Student: An arginine on one of the target's strands faces two of the binder's aspartates. The target is a DeoR-like transcriptional repressor C-terminal sensor domain-containing protein from Pseudomonadota, and the binder is a nanobody.

Target: MDLARERKSALARSAVPLIQPGELLFLDSGSTNLALVDVLPEESELTVATNSIDIAAAVLRRSDLHLIMIGGSVDPAVGGCVDASAVEAIAQLNIDRCFIGSCAISPKSGISAFGLADATFKRAVLAASEHSVVLALTDKFNARAPHRVATLKAIECVIVEHDLPRAERTALSKSGPSVVVKAELPASL

Starting nanobody: EVQLQASGGGLVQPGGSLRLSCAASGITVSDYAMSWYRQAPGKQREVVATILRDGDTAYQDSVEGRFTISRDMAKNTVYLQMNSLKPEDTAVYFCNALLLSKGGSNYWGQGTQVTVSS

The two are predicted to dock like this:
Amino acid sequence: MDLARERKSALARSAVPLIQPGELLFLDSGSTNLALVDVLPEESELTVATNSIDIAAAVLRRSDLHLIMIGGSVDPAVGGCVDASAVEAIAQLNIDRCFIGSCAISPKSGISAFGLADATFKRAVLAASEHSVVLALTDKFNARAPHRVATLKAIECVIVEHDLPRAERTALSKSGPSVVVKAELPASL
Amino acid sequence: EVQLQASGGGLVQPGGSLRLSCAASGITVSDYAMSWYRQAPGKQREVVATILRDGDTAYQDSVEGRFTISRDMAKNTVYLQMNSLKPEDTAVYFCNALLLSKGGSNYWGQGTQVTVSS
């Protein structure tokens, strides 16, 4: 049994109430955002844009979802496209809700990424999106990667795990995302 | 009309230096995330340096310590100082302006060729 998979699924299920029928969603590369595909509302006229090979494949298995693949050169460390052509494609979209993935979060440093191209892509996604969400495993907190993406004030909603220590949750709420949501317990509990 | 005019490329020996300039009109460079990209023959266009709206800078690992991005607000110009140049820096260099707002304006300059050969 993969406890990490169950933790990601709990974060993903906790995001479902945010999603409205008819939205254009952007799912950024990352295994937690991959878990979201399995729990997306059925028959809700959703379109999913993604730069991730794995997420695109998962969306294709759902016949009720429309897919926009953000293509380009694949970065193996990302598992998807974050090059100049991907940035151009994102800049032309009106995204209702984005889910930013594969990042470090801290109250002081905000959202950061490990590669310059990935950080550049994430900034473009945020700029193209009306609403923004981060699904954050506990081990992502108080971490800092080299490349700034955004302050927490620029993020509408951060969903955190049930077991995130209260002090960290309080610090996050003070740092400025509009909403902090505590996720459900993983199914194995 | 937005224009980004890149200049300053040329032929240089390994270990040499060049300074690229990107003169902007139709936008104010301090309102944008300004970046330099490069494209080597047969490769994808990749970001090498960015200067954010607040002046913070970031670099691709392969150029950090050798390249410096800066801007001159009075001249509305972005620069890339390239030191300790290597043959693998050979590429066409492009200036880019990305507006971080809904509807995301993304502007490109014409390329300037940099060739590093012994």

How do they meet?

Tutor: That arginine is target R148, which forms salt bridges with D54 and D56 in the binder's CDR2 loop. CDR3 lies against the target helix carrying R123 and A124, while framework residues cover target S73, A84, L116 and A117. Numbering is sequential along each chain, with no antibody scheme. All structures and binding outcomes here are computed, with no experiments behind them.

Student: Take A58H/L98I. Binder A58, in CDR2, grazes target L116 and H147, and L98, in CDR3, rests on target A124. What happens?

Tutor: Predicted binding is improved, and this candidate becomes the parent sequence. H58 hydrogen-bonds to target H147 and the P146 backbone and lies against H147 and R148, while I98 adds contact with target R123. Histidine probably reaches polar partners that alanine cannot, though neither mutation is tested alone.

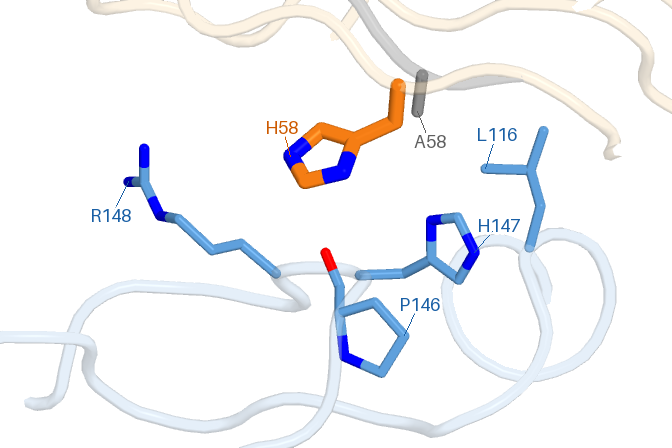
A58H beside target L116, P146, H147 and R148, with the old side chain gray, the new one orange and target residues blue. Only one of the repeated predictions is pictured each time, with dashes for its possible hydrogen bonds; only those that persist from model to model count as bonds in the text.

Student: What about L99T/L100S in CDR3? L99 brushes target A127, and L100 sits against target R123.

Tutor: Predicted binding is greatly reduced, with no reliable placement of the binder. Small polar side chains may be poor substitutes for leucine against the hydrocarbon stem of that arginine.

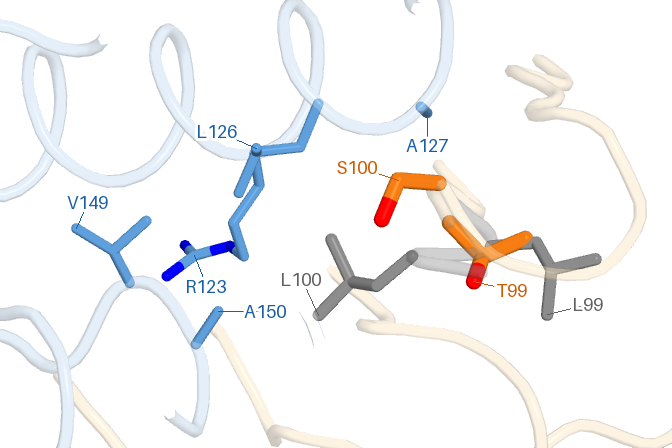
L99T/L100S overlaid on the parent pose, near target R123, L126 and A127.

Student: Y59R/L100F changes that same leucine on target R123, plus a CDR2 tyrosine skimming target L116 and H147. How does it fare?

Tutor: The pose is uncertain and predicted binding is sharply reduced. Phenylalanine is hydrophobic but may have the wrong shape, or the added positive charge may sit poorly near target R148.

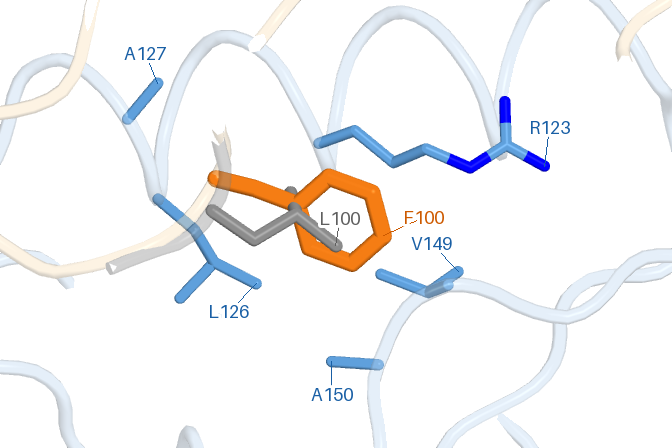
L100F among target R123, L126, A127, V149 and A150.

Student: And Y59A/G103R/N106D? Y59 lightly touches target L116 and H147. In CDR3, G103 grazes target A127 and S129, and N106 rests on target A91.

Tutor: This leaves predicted binding much reduced, without a dependable pose. Losing glycine could restrict the loop, and aspartate may be uncomfortable against alanine, but the effects cannot be separated.

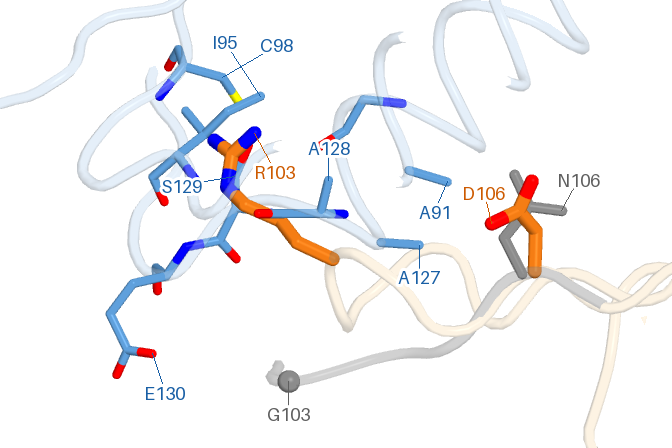
G103R/N106D overlaid on the parent pose, near target A91, A127 and S129.

Student: L100M/N106K replaces the residues lying on target R123 and A91, respectively. What follows?

Tutor: Predicted binding is strongly reduced, and no clear arrangement emerges. Flexible methionine may fit less snugly than leucine, or lysine may bring charge to a nonpolar spot.

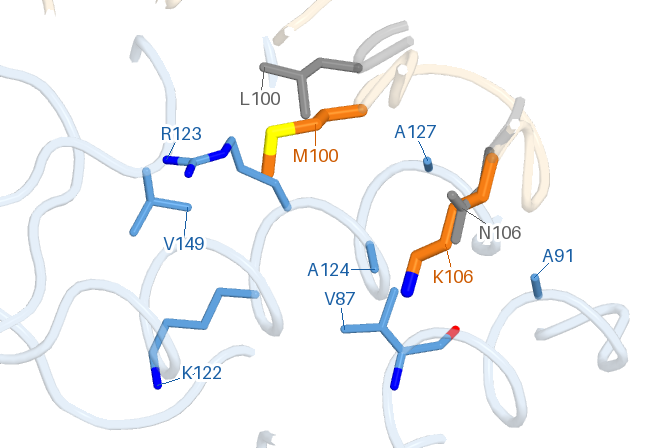
L100M/N106K overlaid on the parent pose, near target A91, R123 and A127.

Student: Consider L52F/H58Y in CDR2. L52 lies against target R123 and R148, and H58 bonds to target P146 and H147.

Tutor: Here predicted binding is greatly reduced, and the binder's position is unresolved. Two larger rings could crowd this region, and tyrosine cannot reproduce the placement of histidine's nitrogens.

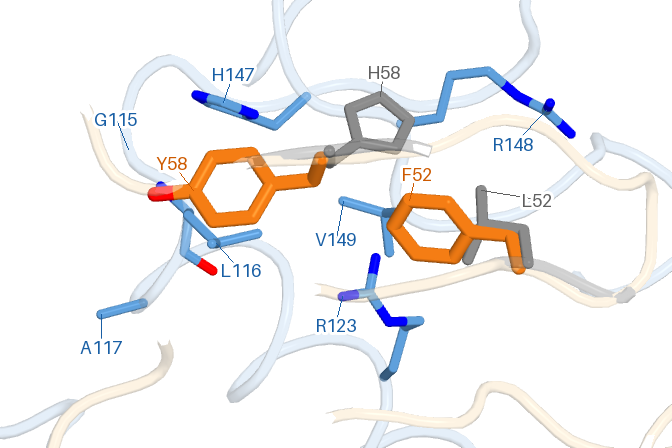
L52F/H58Y overlaid on the parent pose, near target R123, H147 and R148.

Student: L52F/H58A/S105G alters those same CDR2 contacts, along with a CDR3 serine that brushes target A127. What then?

Tutor: Again predicted binding is far reduced, with no trustworthy pose. Alanine cannot make histidine's side-chain hydrogen bonds, although phenylalanine's bulk or a looser CDR3 could also contribute.

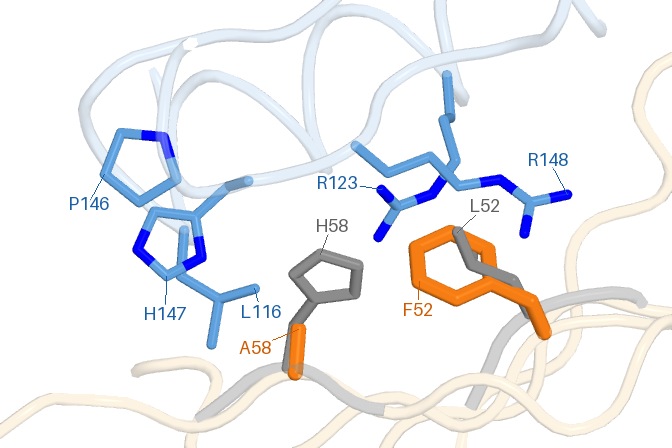
L52F/H58A beside target R123, P146, H147 and R148.

Student: How about H58Q/L100W, replacing the histidine on target P146, H147 and R148 and the leucine on target R123?

Tutor: Predicted binding is reduced, though less severely. Q58 lies against target L116 and H147 and hydrogen-bonds to the R148 backbone. W100 spreads over target R123, L126, A150 and A154, and binder K102 gains a salt bridge with target E130. These added contacts do not explain the decline; losing histidine's particular bonds might.

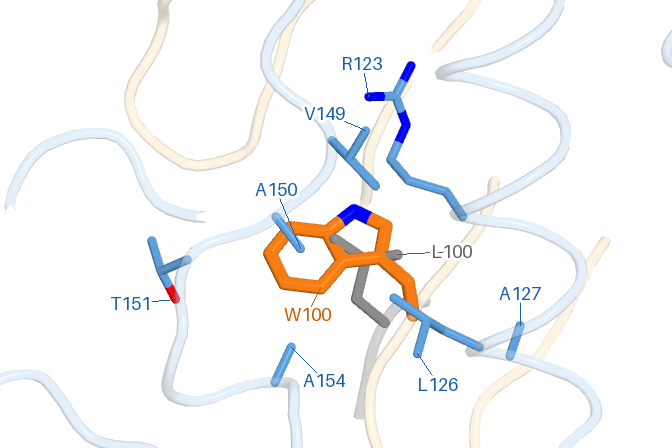
L100W among target R123, L126, A150 and A154.

Student: L52Y/H58Y/I98E changes L52 on target R123 and R148, H58 around target H147, and I98 on target R123 and A124. The result?

Tutor: Predicted binding is heavily reduced, and the complex has no settled geometry. Glutamate could in principle pair with arginine, but burying it near target A124 may be costly, and the tyrosines may crowd CDR2.

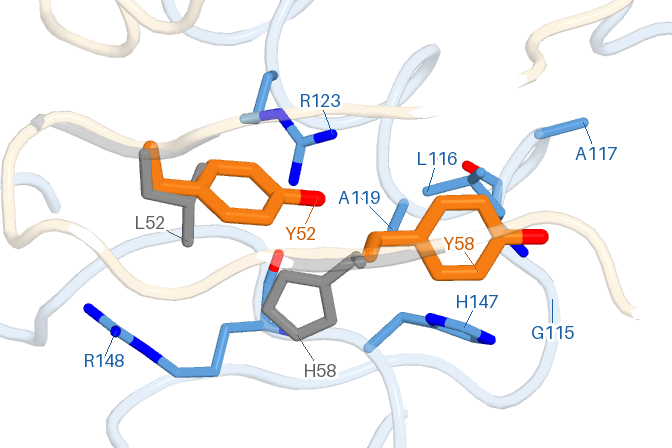
L52Y/H58Y overlaid on the parent pose, near target R123, H147 and R148.

Student: What of Y59N/I98L/S101V? Y59 skims target L116 and H147, I98 rests on target R123 and A124, and S101 in CDR3 has no lasting target contact.

Tutor: Predicted binding is greatly improved, making this the parent sequence, with H58 retained and the original L98 restored. The new side chains make only glancing contacts: N59 with target L116 and H147, L98 with target V87 and A124, and V101 with target A127.

Nearby, binder L100 now also lies against target A127, and binder K102 forms a backbone-to-backbone hydrogen bond with A127 and a salt bridge with target E130. Meanwhile, binder Y37 loses target T120, and binder R45 loses its bonds to target A84 and E88. CDR3 may be seated better at the helix end, perhaps stiffened by branched valine, but no single mutation can take the credit.

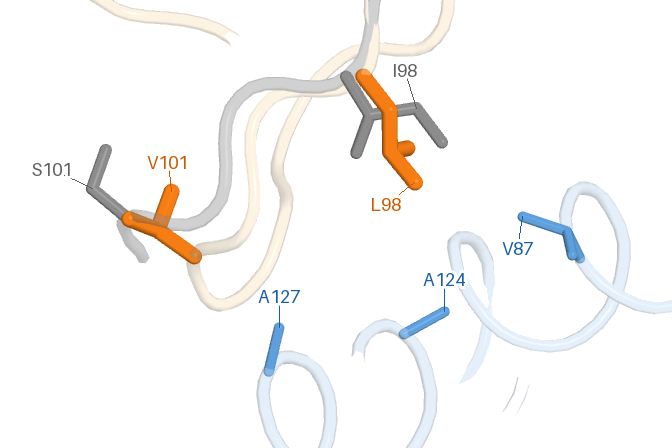
I98L/S101V near target V87, A124 and A127, with the previous binder overlaid on the new pose.

Student: From that parent sequence, what does L52F/H58S/N59Y do? L52 touches target R123, H58 bonds to target H147 and leans on R148, and N59 grazes target L116 and H147.

Tutor: It leaves predicted binding sharply reduced and the pose in doubt. Serine is probably too short to replace histidine. Every candidate containing L52F fares badly, but each also changes H58, so the cause stays ambiguous.

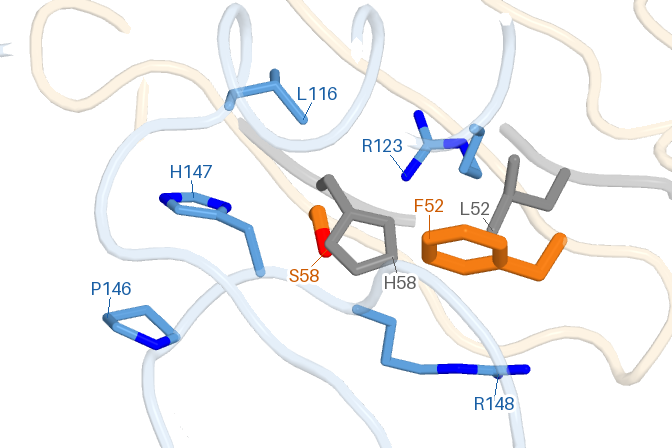
L52F/H58S beside target R123, P146, H147 and R148.

Student: In T50S/L100Q, the CDR2 threonine just reaches target L116, T120 and R123, while the leucine covers target R123 and A127. How does that go?

Tutor: Predicted binding is much reduced. S50 keeps the same light contacts. Q100 stays on target R123 and hydrogen-bonds to the target V149 backbone, but no longer covers A127, and binder K102 loses its bonds to target A127 and E130. Despite some gains elsewhere, glutamine may draw the loop away from the helix end.

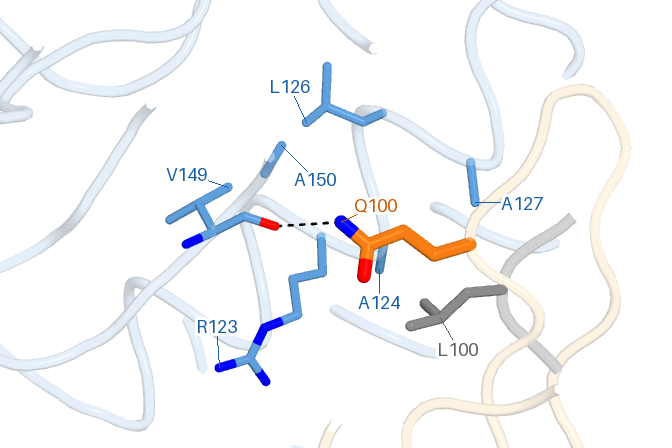
L100Q beside target R123, A127 and V149.

Student: T50S/L98N pairs that same threonine change with replacing the leucine that brushes target V87 and A124. What happens?

Tutor: No credible pose remains, and predicted binding is strongly reduced. Asparagine may lack polar partners on that nonpolar patch, though T50S could share the blame.

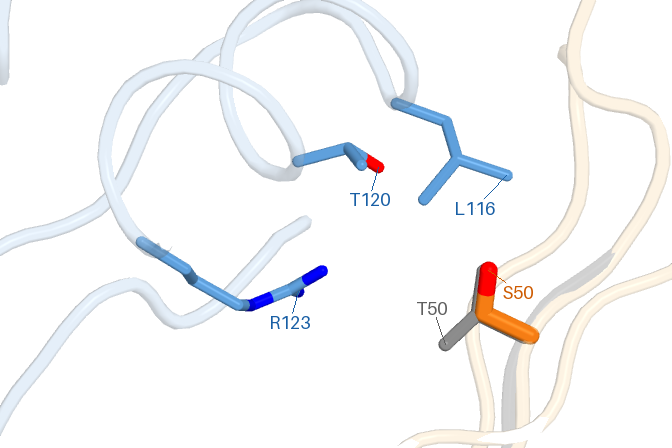
T50S overlaid on the parent pose, near target L116, T120 and R123.

Student: And D56T/N59L? D56 forms a salt bridge with target R148, while N59 skims target L116 and H147.

Tutor: Predicted binding is greatly reduced. T56 hardly reaches R148, L59 keeps the same faint contacts, and binder K102 gains packing against target E130. The missing charge pair is the likeliest cause, although it is not isolated.

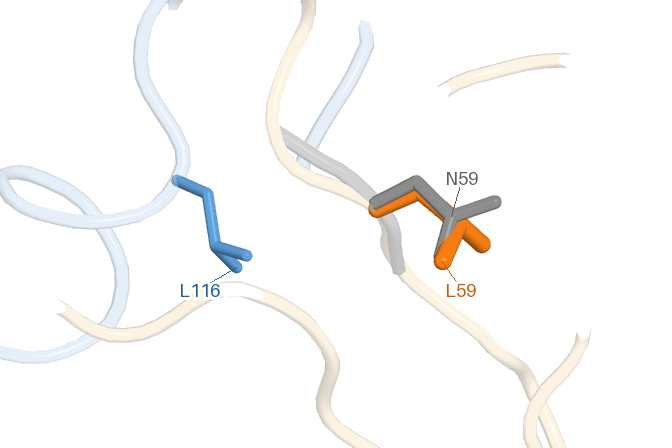
N59L beside target L116.

Student: D56N/H58T/N59G changes those two positions and the histidine bonded to target H147. How does it compare?

Tutor: Predicted binding is far reduced, with the binder's placement uncertain. Asparagine lacks aspartate's charge and threonine lacks histidine's reach, which plausibly weakens the hold on target H147 and R148. Glycine may also loosen the backbone.

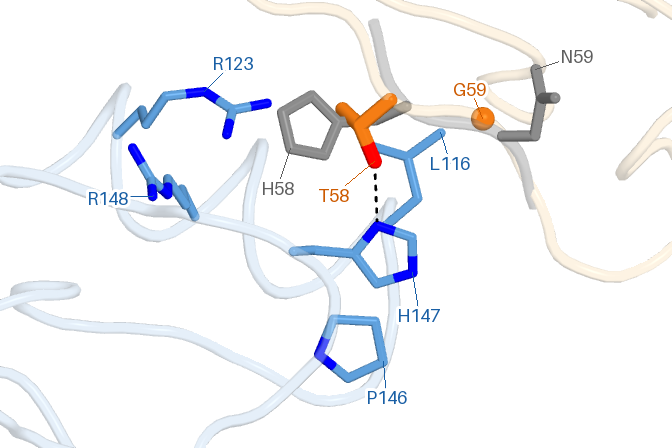
H58T/N59G beside target L116, P146, H147 and R148.

Student: Which candidate is best overall?

Tutor: The one carrying A58H/Y59N/S101V relative to the start. Its predicted binding is greatly improved, and its interface is modelled with confidence.

Final nanobody: EVQLQASGGGLVQPGGSLRLSCAASGITVSDYAMSWYRQAPGKQREVVATILRDGDTHNQDSVEGRFTISRDMAKNTVYLQMNSLKPEDTAVYFCNALLLVKGGSNYWGQGTQVTVSS

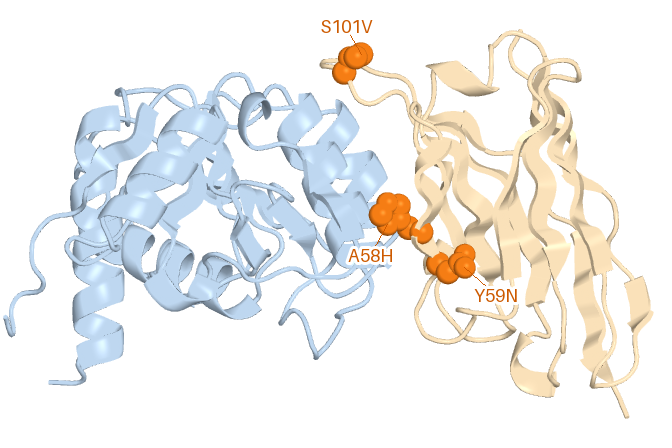
The final complex, with the target pale blue, the binder pale orange and side chains that differ from the start as orange spheres.

Student: What does this target want from a binder?

Tutor: The predictions favor acidic residues at binder positions 54 and 56 facing target R148, with histidine at 58 bonding to target H147. They favor leucines at 52 and 100 against target R123, and a CDR3 placed so that L100 and the K102 backbone meet target A127 while the lysine pairs with target E130. Binder N59, L98 and V101 accompany that arrangement as a set.

In the framework, Y37, R45 and W108 surround target A84, W108 also bonds to target E88, and V47 covers target L116 and A117, though no mutation tests these positions.

Because every candidate combines mutations, the cautions are inferences. The predictions disfavor aromatic rings at binder position 52, polar residues at 98, removing the charge at 56, and replacing H58 or L100, even when a substitute makes new contacts.